Client: The target is a DUF222 domain-containing protein from Mycobacteriaceae.

Target sequence: MELPQYPQPIEVASNDRSITVGVNAWGQPTGVQLTEDARRLAGAELAARIKALYEIAKTAALAVHNVEHHRETKTWMPSWPTANHVETLLRGLTF

Starting nanobody, numbered sequentially along the chain: EVQLVESGGGLVQPGGSLRLSCAASGRFFNLYSLAWYRQAPGKGRELVAGILPDDDTIYADSVKGRFTISRDNAKNTLYLQMNSLRPEDTAVYYCAALAGVQSPDEDEFNNNVNYWGQGTLVTVSS

This is the structural model for those sequences.
């Protein structure tokens, strides 16, 4: 049985799970959850980490849209992300 | 980030069948292209079959009509159903995940592998 692939809300957690961000199917923010460890970070560091996780979540949500576009048309929207963009961001995630 | 573990290899007689599985871990499995490669003794590694995120597929000519690649994104698992096996199919089979493949084209699959599994041995012998 093949399940349809379609845009949907996404949550992304840091590797240590101290920060979790959520986006809707179009990559717009829906929330941030912090553990006690995350609350101990300096404000600038915390903000940078939230931004990095949000960029991953948004990029992944838009990449799902691009896969659906490709399924329907057999072409990629060139200005939208693909798996390679998500992979690059994940490799850069150090927390 | 993605870890791949193959299973299902073994010894089989010519004309027999095997089903290989590749269990994947990691995030965003549904966005990767996936593939099976094989390497026979003394030979280079070659693409056997590939599958894109939208389920488009490519097969090596030597396996068309005999092998079927499929994926189950809910279980993070890639499969290769191998039927009508021949001694020439004897090889170590590797699972792979690829972020850079955008079409069902052999050159793209051969130049864009991000993650490899450890391999599972398939021996076809009477």
């Amino acid at each position: 049985m093949e399940l349809p692939q379609y845009p949907q809300p996404i949550e992304v957690a840091s590797n240590d799970r101290s920060i979790t961000v959520g986006v809707n199917a179009w990559g717009q923010p829906t929330g941030v959850q912090l553990t006690e460890d995350a609350r101990r970070l300096a404000g600038a560091e915390l903000a940078a980490r939230i931004k990095a996780l949000y960029e991953i979540a948004k990029t992944a949500a838009l990449a799902v849209h691009n896969v659906e576009h490709h399924r329907e048309t057999k072409t990629w929207m060139p200005s939208w992300p693909t798996a390679n963009h998500v992979e690059t961001l994940l490799r850069g995630l150090t927390f | 980030e993605v870890q791949l573990v193959e299973s299902g290899g073994g010894l089989v007689q010519p004309g027999g069948s095997l089903r290989l599985s590749c269990a994947a871990s990691g995030r965003f499995f549904n966005l990767y292209s996936l593939a099976w490669y094989r390497q026979a003794p003394g030979k280079g590694r070659e693409l056997v079959a590939g599958i894109l995120p939208d389920d488009d597929t490519i097969y090596a000519d030597s396996v068309k009509g005999r092998f079927t690649i499929s994926r189950d994104n809910a279980k993070n698992t890639l499969y290769l159903q191998m039927n009508s096996l021949r001694p020439e199919d004897t090889a170590v089979y590797y699972c792979a995940a690829l972020a850079g493949v955008q079409s069902p084209d052999e050159d793209e699959f051969n130049n864009n592998v991000n993650y490899w599994g450890q391999g599972t041995l398939v021996t076809v012998s009477s």

Consultant: Every structure here, and every gain, loss or lack of change, is computed rather than measured.

Client: The first trial is Y115K, in the binder's CDR3. How does it fare?

Consultant: It is a predicted loss. Y115 hydrogen-bonds to the target's helical E87 and rests against it. Lysine might seem a natural partner for glutamate, but its placement is too uncertain to say what it does. Tyrosine stays.

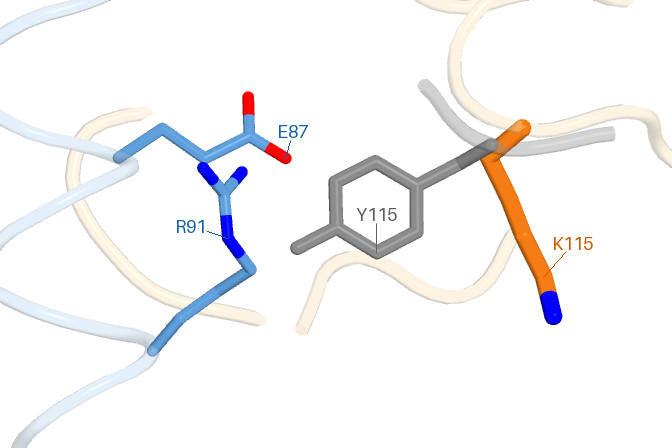
Y115K near target E87 and R91, with the old side chain gray, the new one orange and target residues blue. Throughout, dashed lines are the polar contacts of just the one model drawn; some don't hold up in repeat predictions, and the text doesn't count them.

Client: What about N30F, in CDR1?

Consultant: That brings a predicted gain. Asparagine only grazes target Q5 and V64, whereas phenylalanine lies against loop residues Y6 and P7 and helical V64. The ring probably covers a nonpolar patch that the small polar side chain leaves unused. Elsewhere, binder L31 picks up target A60, and binder D54 loses its salt bridge to target K74. N30F joins the parent sequence, the running best on which each trial builds.

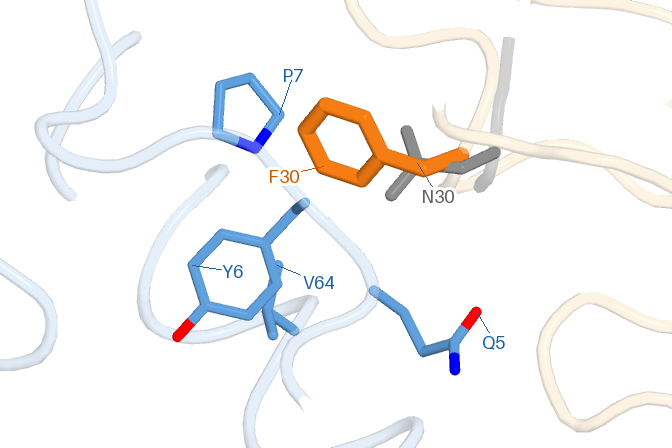
N30F with target Q5, Y6, P7 and V64.

Client: Does Q102E, in CDR3, make a difference?

Consultant: The prediction is essentially unchanged. Either residue leans on W76 in a target loop and forms a backbone hydrogen bond to it. The added charge seems to offer nothing, and the parent sequence keeps glutamine.

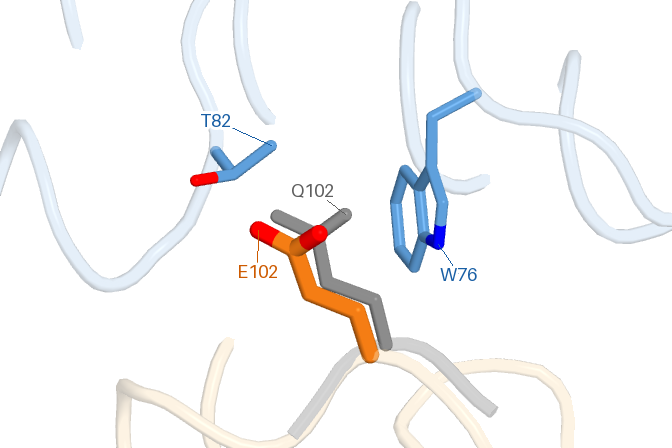
Q102E with target W76 and T82.

Client: And D55E, in CDR2?

Consultant: It comes out about even, so it is not kept. Aspartate forms a salt bridge with target R71, while the longer glutamate merely brushes target P4. That suggests the bridge contributes little, as can happen when water competes for the charges.

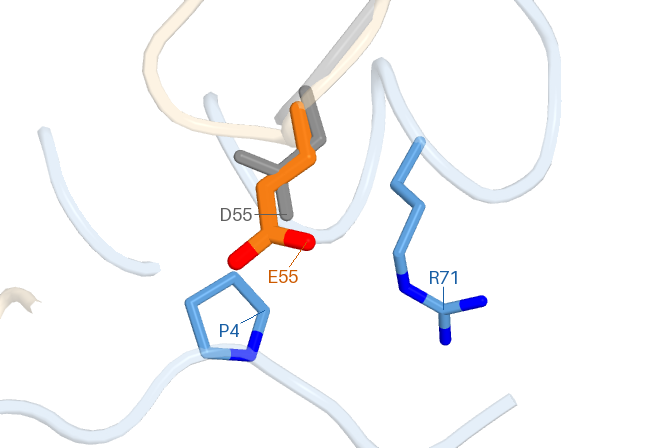
D55E with target P4 and R71.

Client: What happens with Y32G, in CDR1?

Consultant: A large predicted loss follows. Tyrosine's hydrogen bond to target E87 disappears, and glycine hardly reaches target A83. Binder L31 also leaves target A60, binder A99 loses its backbone hydrogen bond with target N84, and target K74 switches its salt bridge from binder D56 to D54. The tyrosine probably braces the surrounding loops as well as engaging E87.

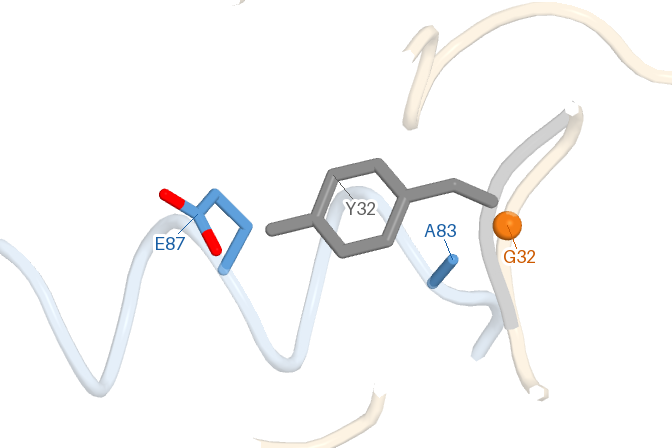
Y32G with target A83 and E87.

Client: How does Y115V do, back in CDR3?

Consultant: Valine gives a predicted loss. It keeps no stable contact with the target, so tyrosine's hydrogen bond and packing with E87 are gone. Binder A99 also loses its hold on target N84 and E87. Together with Y115K, this suggests the position benefits from a ring carrying a hydrogen-bond donor.

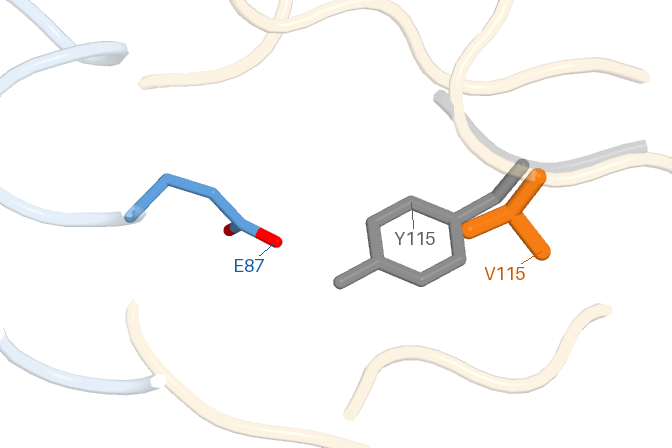
Y115V with target E87.

Client: What does L52V do in CDR2?

Consultant: It produces a large predicted loss. Leucine only skims target H70, and valine makes no lasting contact, a difference too small to explain the result. Leucine may support the shape of the binder's own loops.

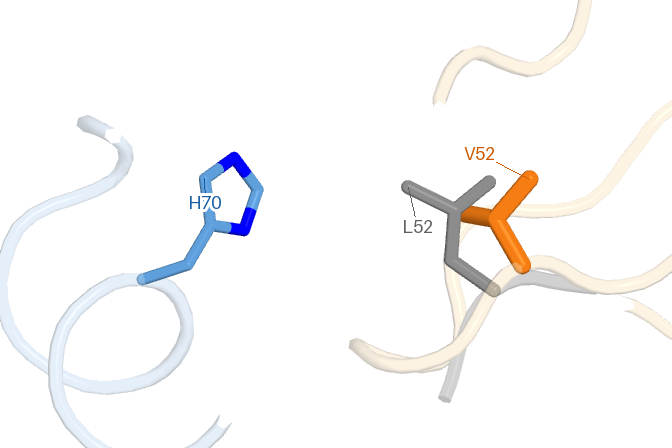
L52V with target H70.

Client: And the neighboring mutation, P53A?

Consultant: This is a predicted gain, and it joins N30F in the parent sequence. Both proline and alanine sit against the target's helical V67, while binder L31 loses touch with target A83. The contacts don't explain the gain. Perhaps a smaller, less constrained residue lets CDR2 settle more comfortably.

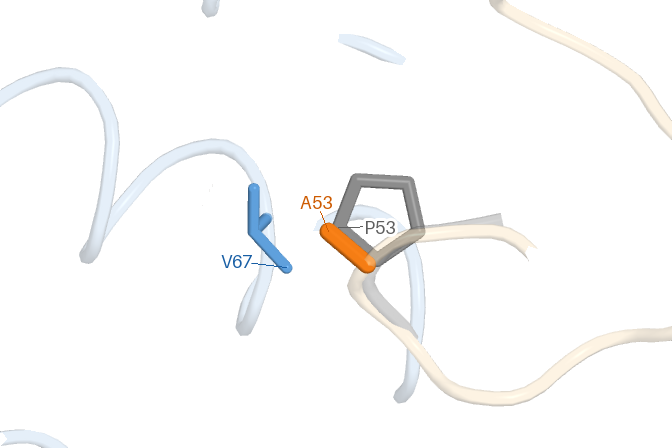
P53A with target V67.

Client: What comes of F30P, in CDR1?

Consultant: The result is a predicted loss. Phenylalanine's packing with target Y6, P7 and V64 vanishes, and proline finds no steady partner. Its side chain folds back onto the backbone, so it probably cannot reach that patch.

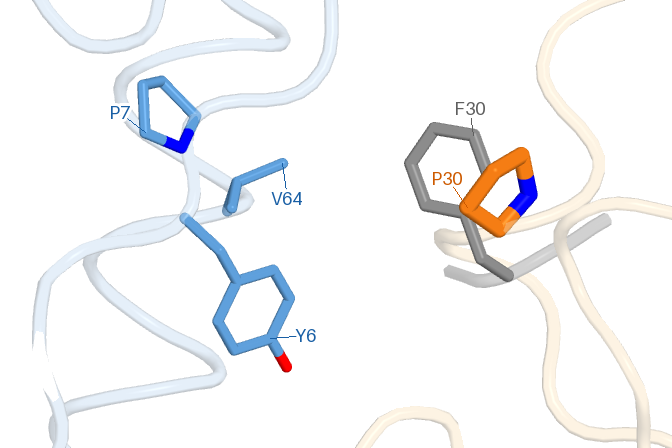
F30P with target Y6, P7 and V64.

Client: How does Q102E fare now that the parent sequence carries P53A?

Consultant: Again there is no appreciable predicted change. The backbone hydrogen bond and packing with target W76 persist, and neither seems to depend on whether the side chain ends in an amide or an acid. Glutamine remains.

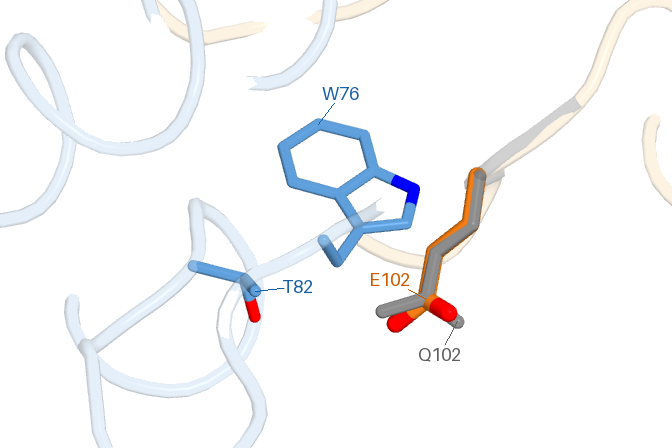
Q102E beside target W76 and T82.

Client: What about L31I, in CDR1?

Consultant: It registers as a predicted loss. Leucine nestles among the target's helical A60, A63, V64 and V86. Isoleucine retains V64 and V86 and adds A83, but gives up A60 and A63. Both are nonpolar and equal in size, so shape is the likely cause: isoleucine branches closer to the backbone.

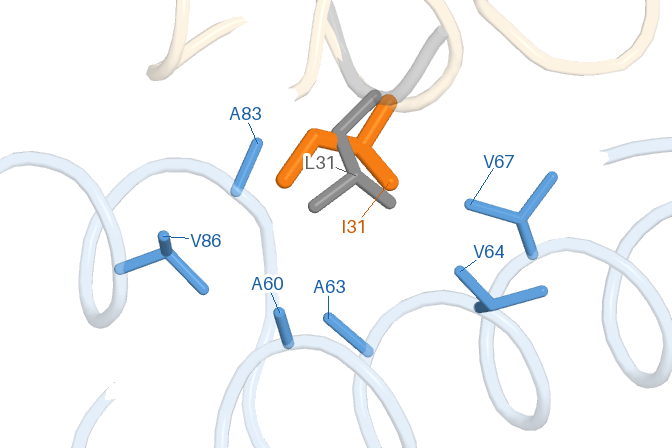
L31I with target A60, A63, V64, A83 and V86.

Client: And A99H, in CDR3?

Consultant: The predicted loss is large. Histidine preserves alanine's packing with target A83 and E87 and its backbone hydrogen bond with N84, and even adds hydrogen bonds to N84 and R91. However, binder L31 loses target A60, and binder Y115 no longer rests against target E87. The extra bulk may displace other binder residues, costing more than the new bonds return.

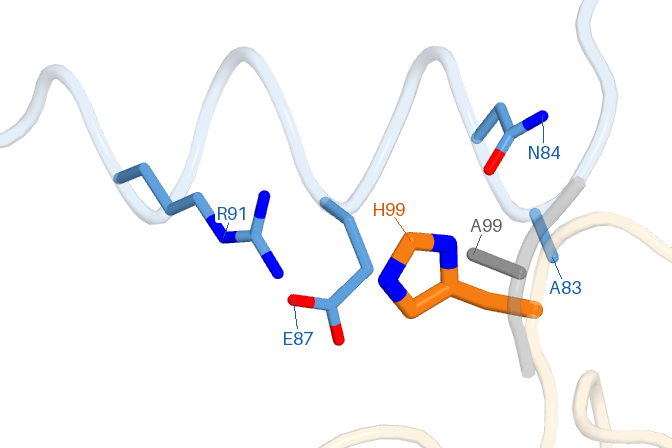
A99H with target A83, N84, E87 and R91.

Client: How does F30I turn out in CDR1?

Consultant: It leads to a predicted loss. Isoleucine still meets target V64 but misses Y6 and P7, although binder L31 regains target A83. Being nonpolar is apparently not enough here, and the ring's reach from the target's helix to its loop seems to matter.

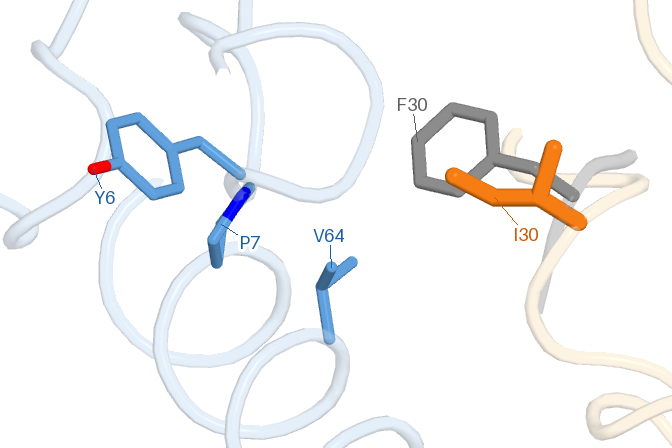
F30I with target Y6, P7 and V64.

Client: What about F28L, in the same binder loop?

Consultant: Leucine yields a predicted gain and enters the parent sequence. Phenylalanine contacts target I10, V12, I56, A60, V86 and L90, while leucine keeps only V12, on a strand, and A60. Meanwhile binder R27 gains packing with target A13, and binder F30 with target I10. The smaller residue may let its neighbors fit more closely against that strand.

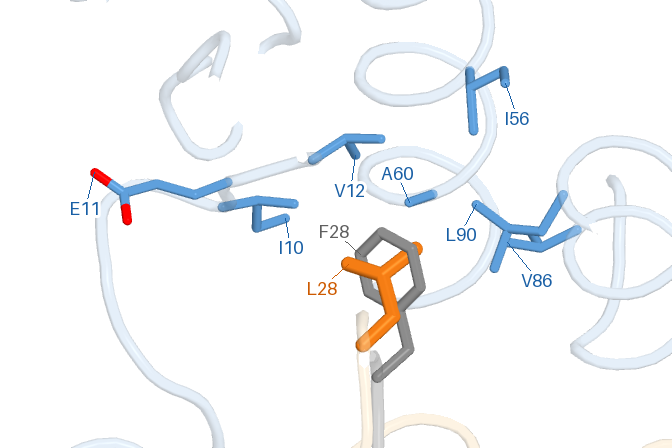
F28L with target I10, V12, I56, A60, V86 and L90.

Client: What is the outcome of D54L, in CDR2?

Consultant: It causes a large predicted loss. Aspartate hydrogen-bonds to target H70 and lies against R71. Leucine instead meets target Q5, V67 and E68, and binder A53 loses its own contact with V67. Leucine's side chain cannot replace the hydrogen bond, and it probably shifts the loop as well.

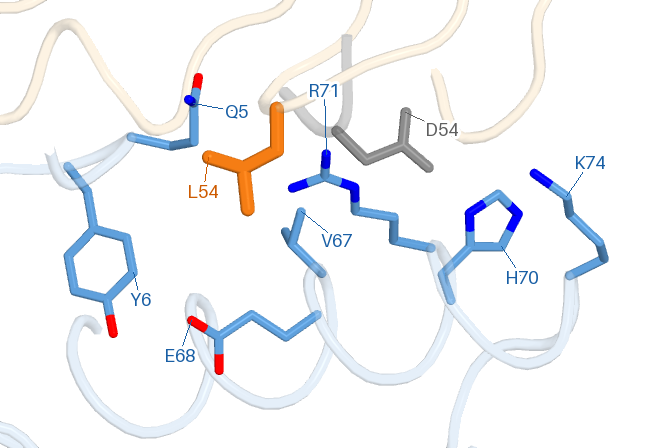
D54L with target Q5, V67, E68, H70 and R71.

Client: And A53W, next to it?

Consultant: That trial shows a large predicted loss. Tryptophan touches target V67 as alanine does, but binder L31 loses target A63, and binder Q102 loses its backbone hydrogen bond to target W76. The bulky ring may wedge the surfaces apart, which fits alanine also faring better than proline.

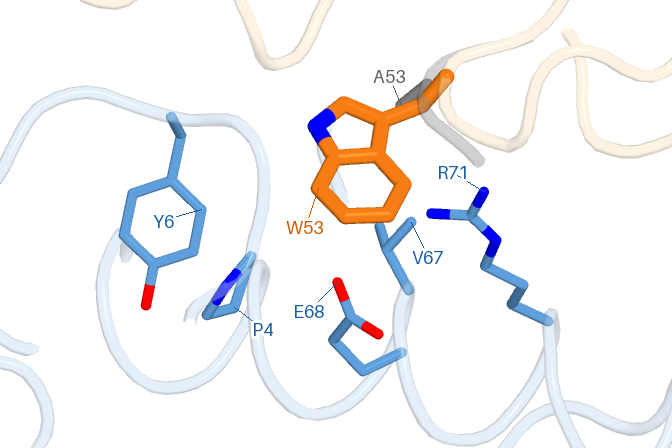
A53W with target P4, Y6, V67, E68 and R71.

Client: How does N114F do in CDR3?

Consultant: A large predicted loss results. Asparagine makes only glancing contact with target E87, while phenylalanine presses against E87 and R91. The added packing doesn't explain the loss, though a nonpolar ring might shield those charges from water without giving them a polar partner.

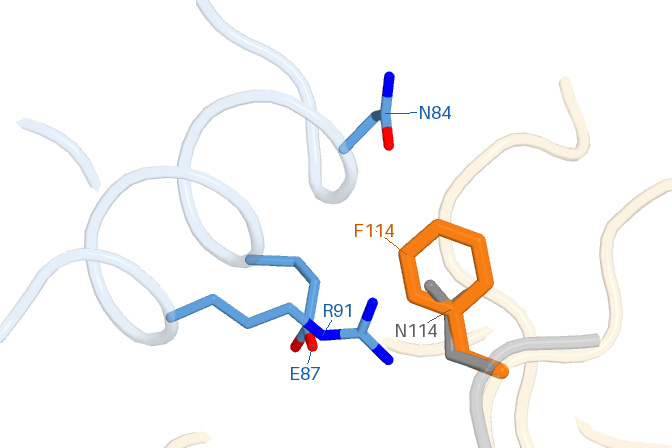
N114F with target N84, E87 and R91.

Client: Which design is best overall?

Consultant: It is F28L/N30F/P53A, with a large predicted gain over the start and a confidently modelled interface.

Final sequence: EVQLVESGGGLVQPGGSLRLSCAASGRLFFLYSLAWYRQAPGKGRELVAGILADDDTIYADSVKGRFTISRDNAKNTLYLQMNSLRPEDTAVYYCAALAGVQSPDEDEFNNNVNYWGQGTLVTVSS

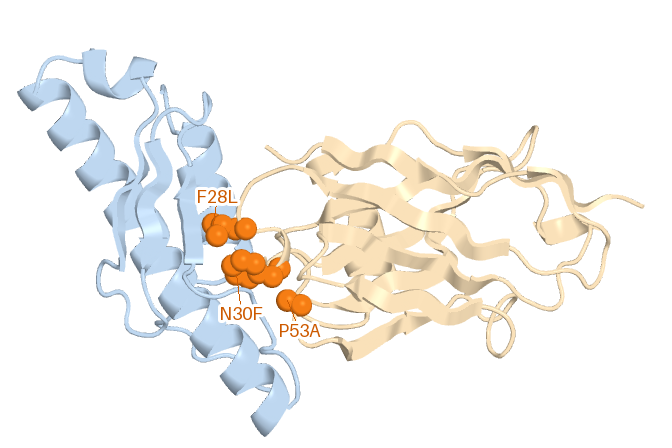
The whole final complex, with the target pale blue, the binder pale orange and the F28L/N30F/P53A side chains as orange spheres.

Client: So what does this target want from a binder?

Consultant: The predictions favor well-fitted nonpolar side chains in CDR1: leucine at 28 against target V12 and A60, phenylalanine at 30 spanning target Y6, P7, I10 and V64, and leucine at 31 among target A60, A63, V64 and V86. They favor small residues at binder 53, facing target V67, and at binder 99, whose backbone bonds to target N84.

For polar contacts, they favor binder Y32 and Y115 hydrogen-bonding to target E87, and binder D54 to target H70. Binder R27 bonds to target A13 and N15, though no trial tests it. Binder 55 tolerates either acid, and 102 accepts glutamine or glutamate.

The predictions argue against bulk at binder 53 or 99, isoleucine or proline at 30, isoleucine at 31, leucine at 54, phenylalanine at 114 and removing either of those tyrosines. They also disfavor shortening binder L52, despite its slight contact. Overall, they favor side chains that leave their neighbors well seated over those that simply touch more of the target.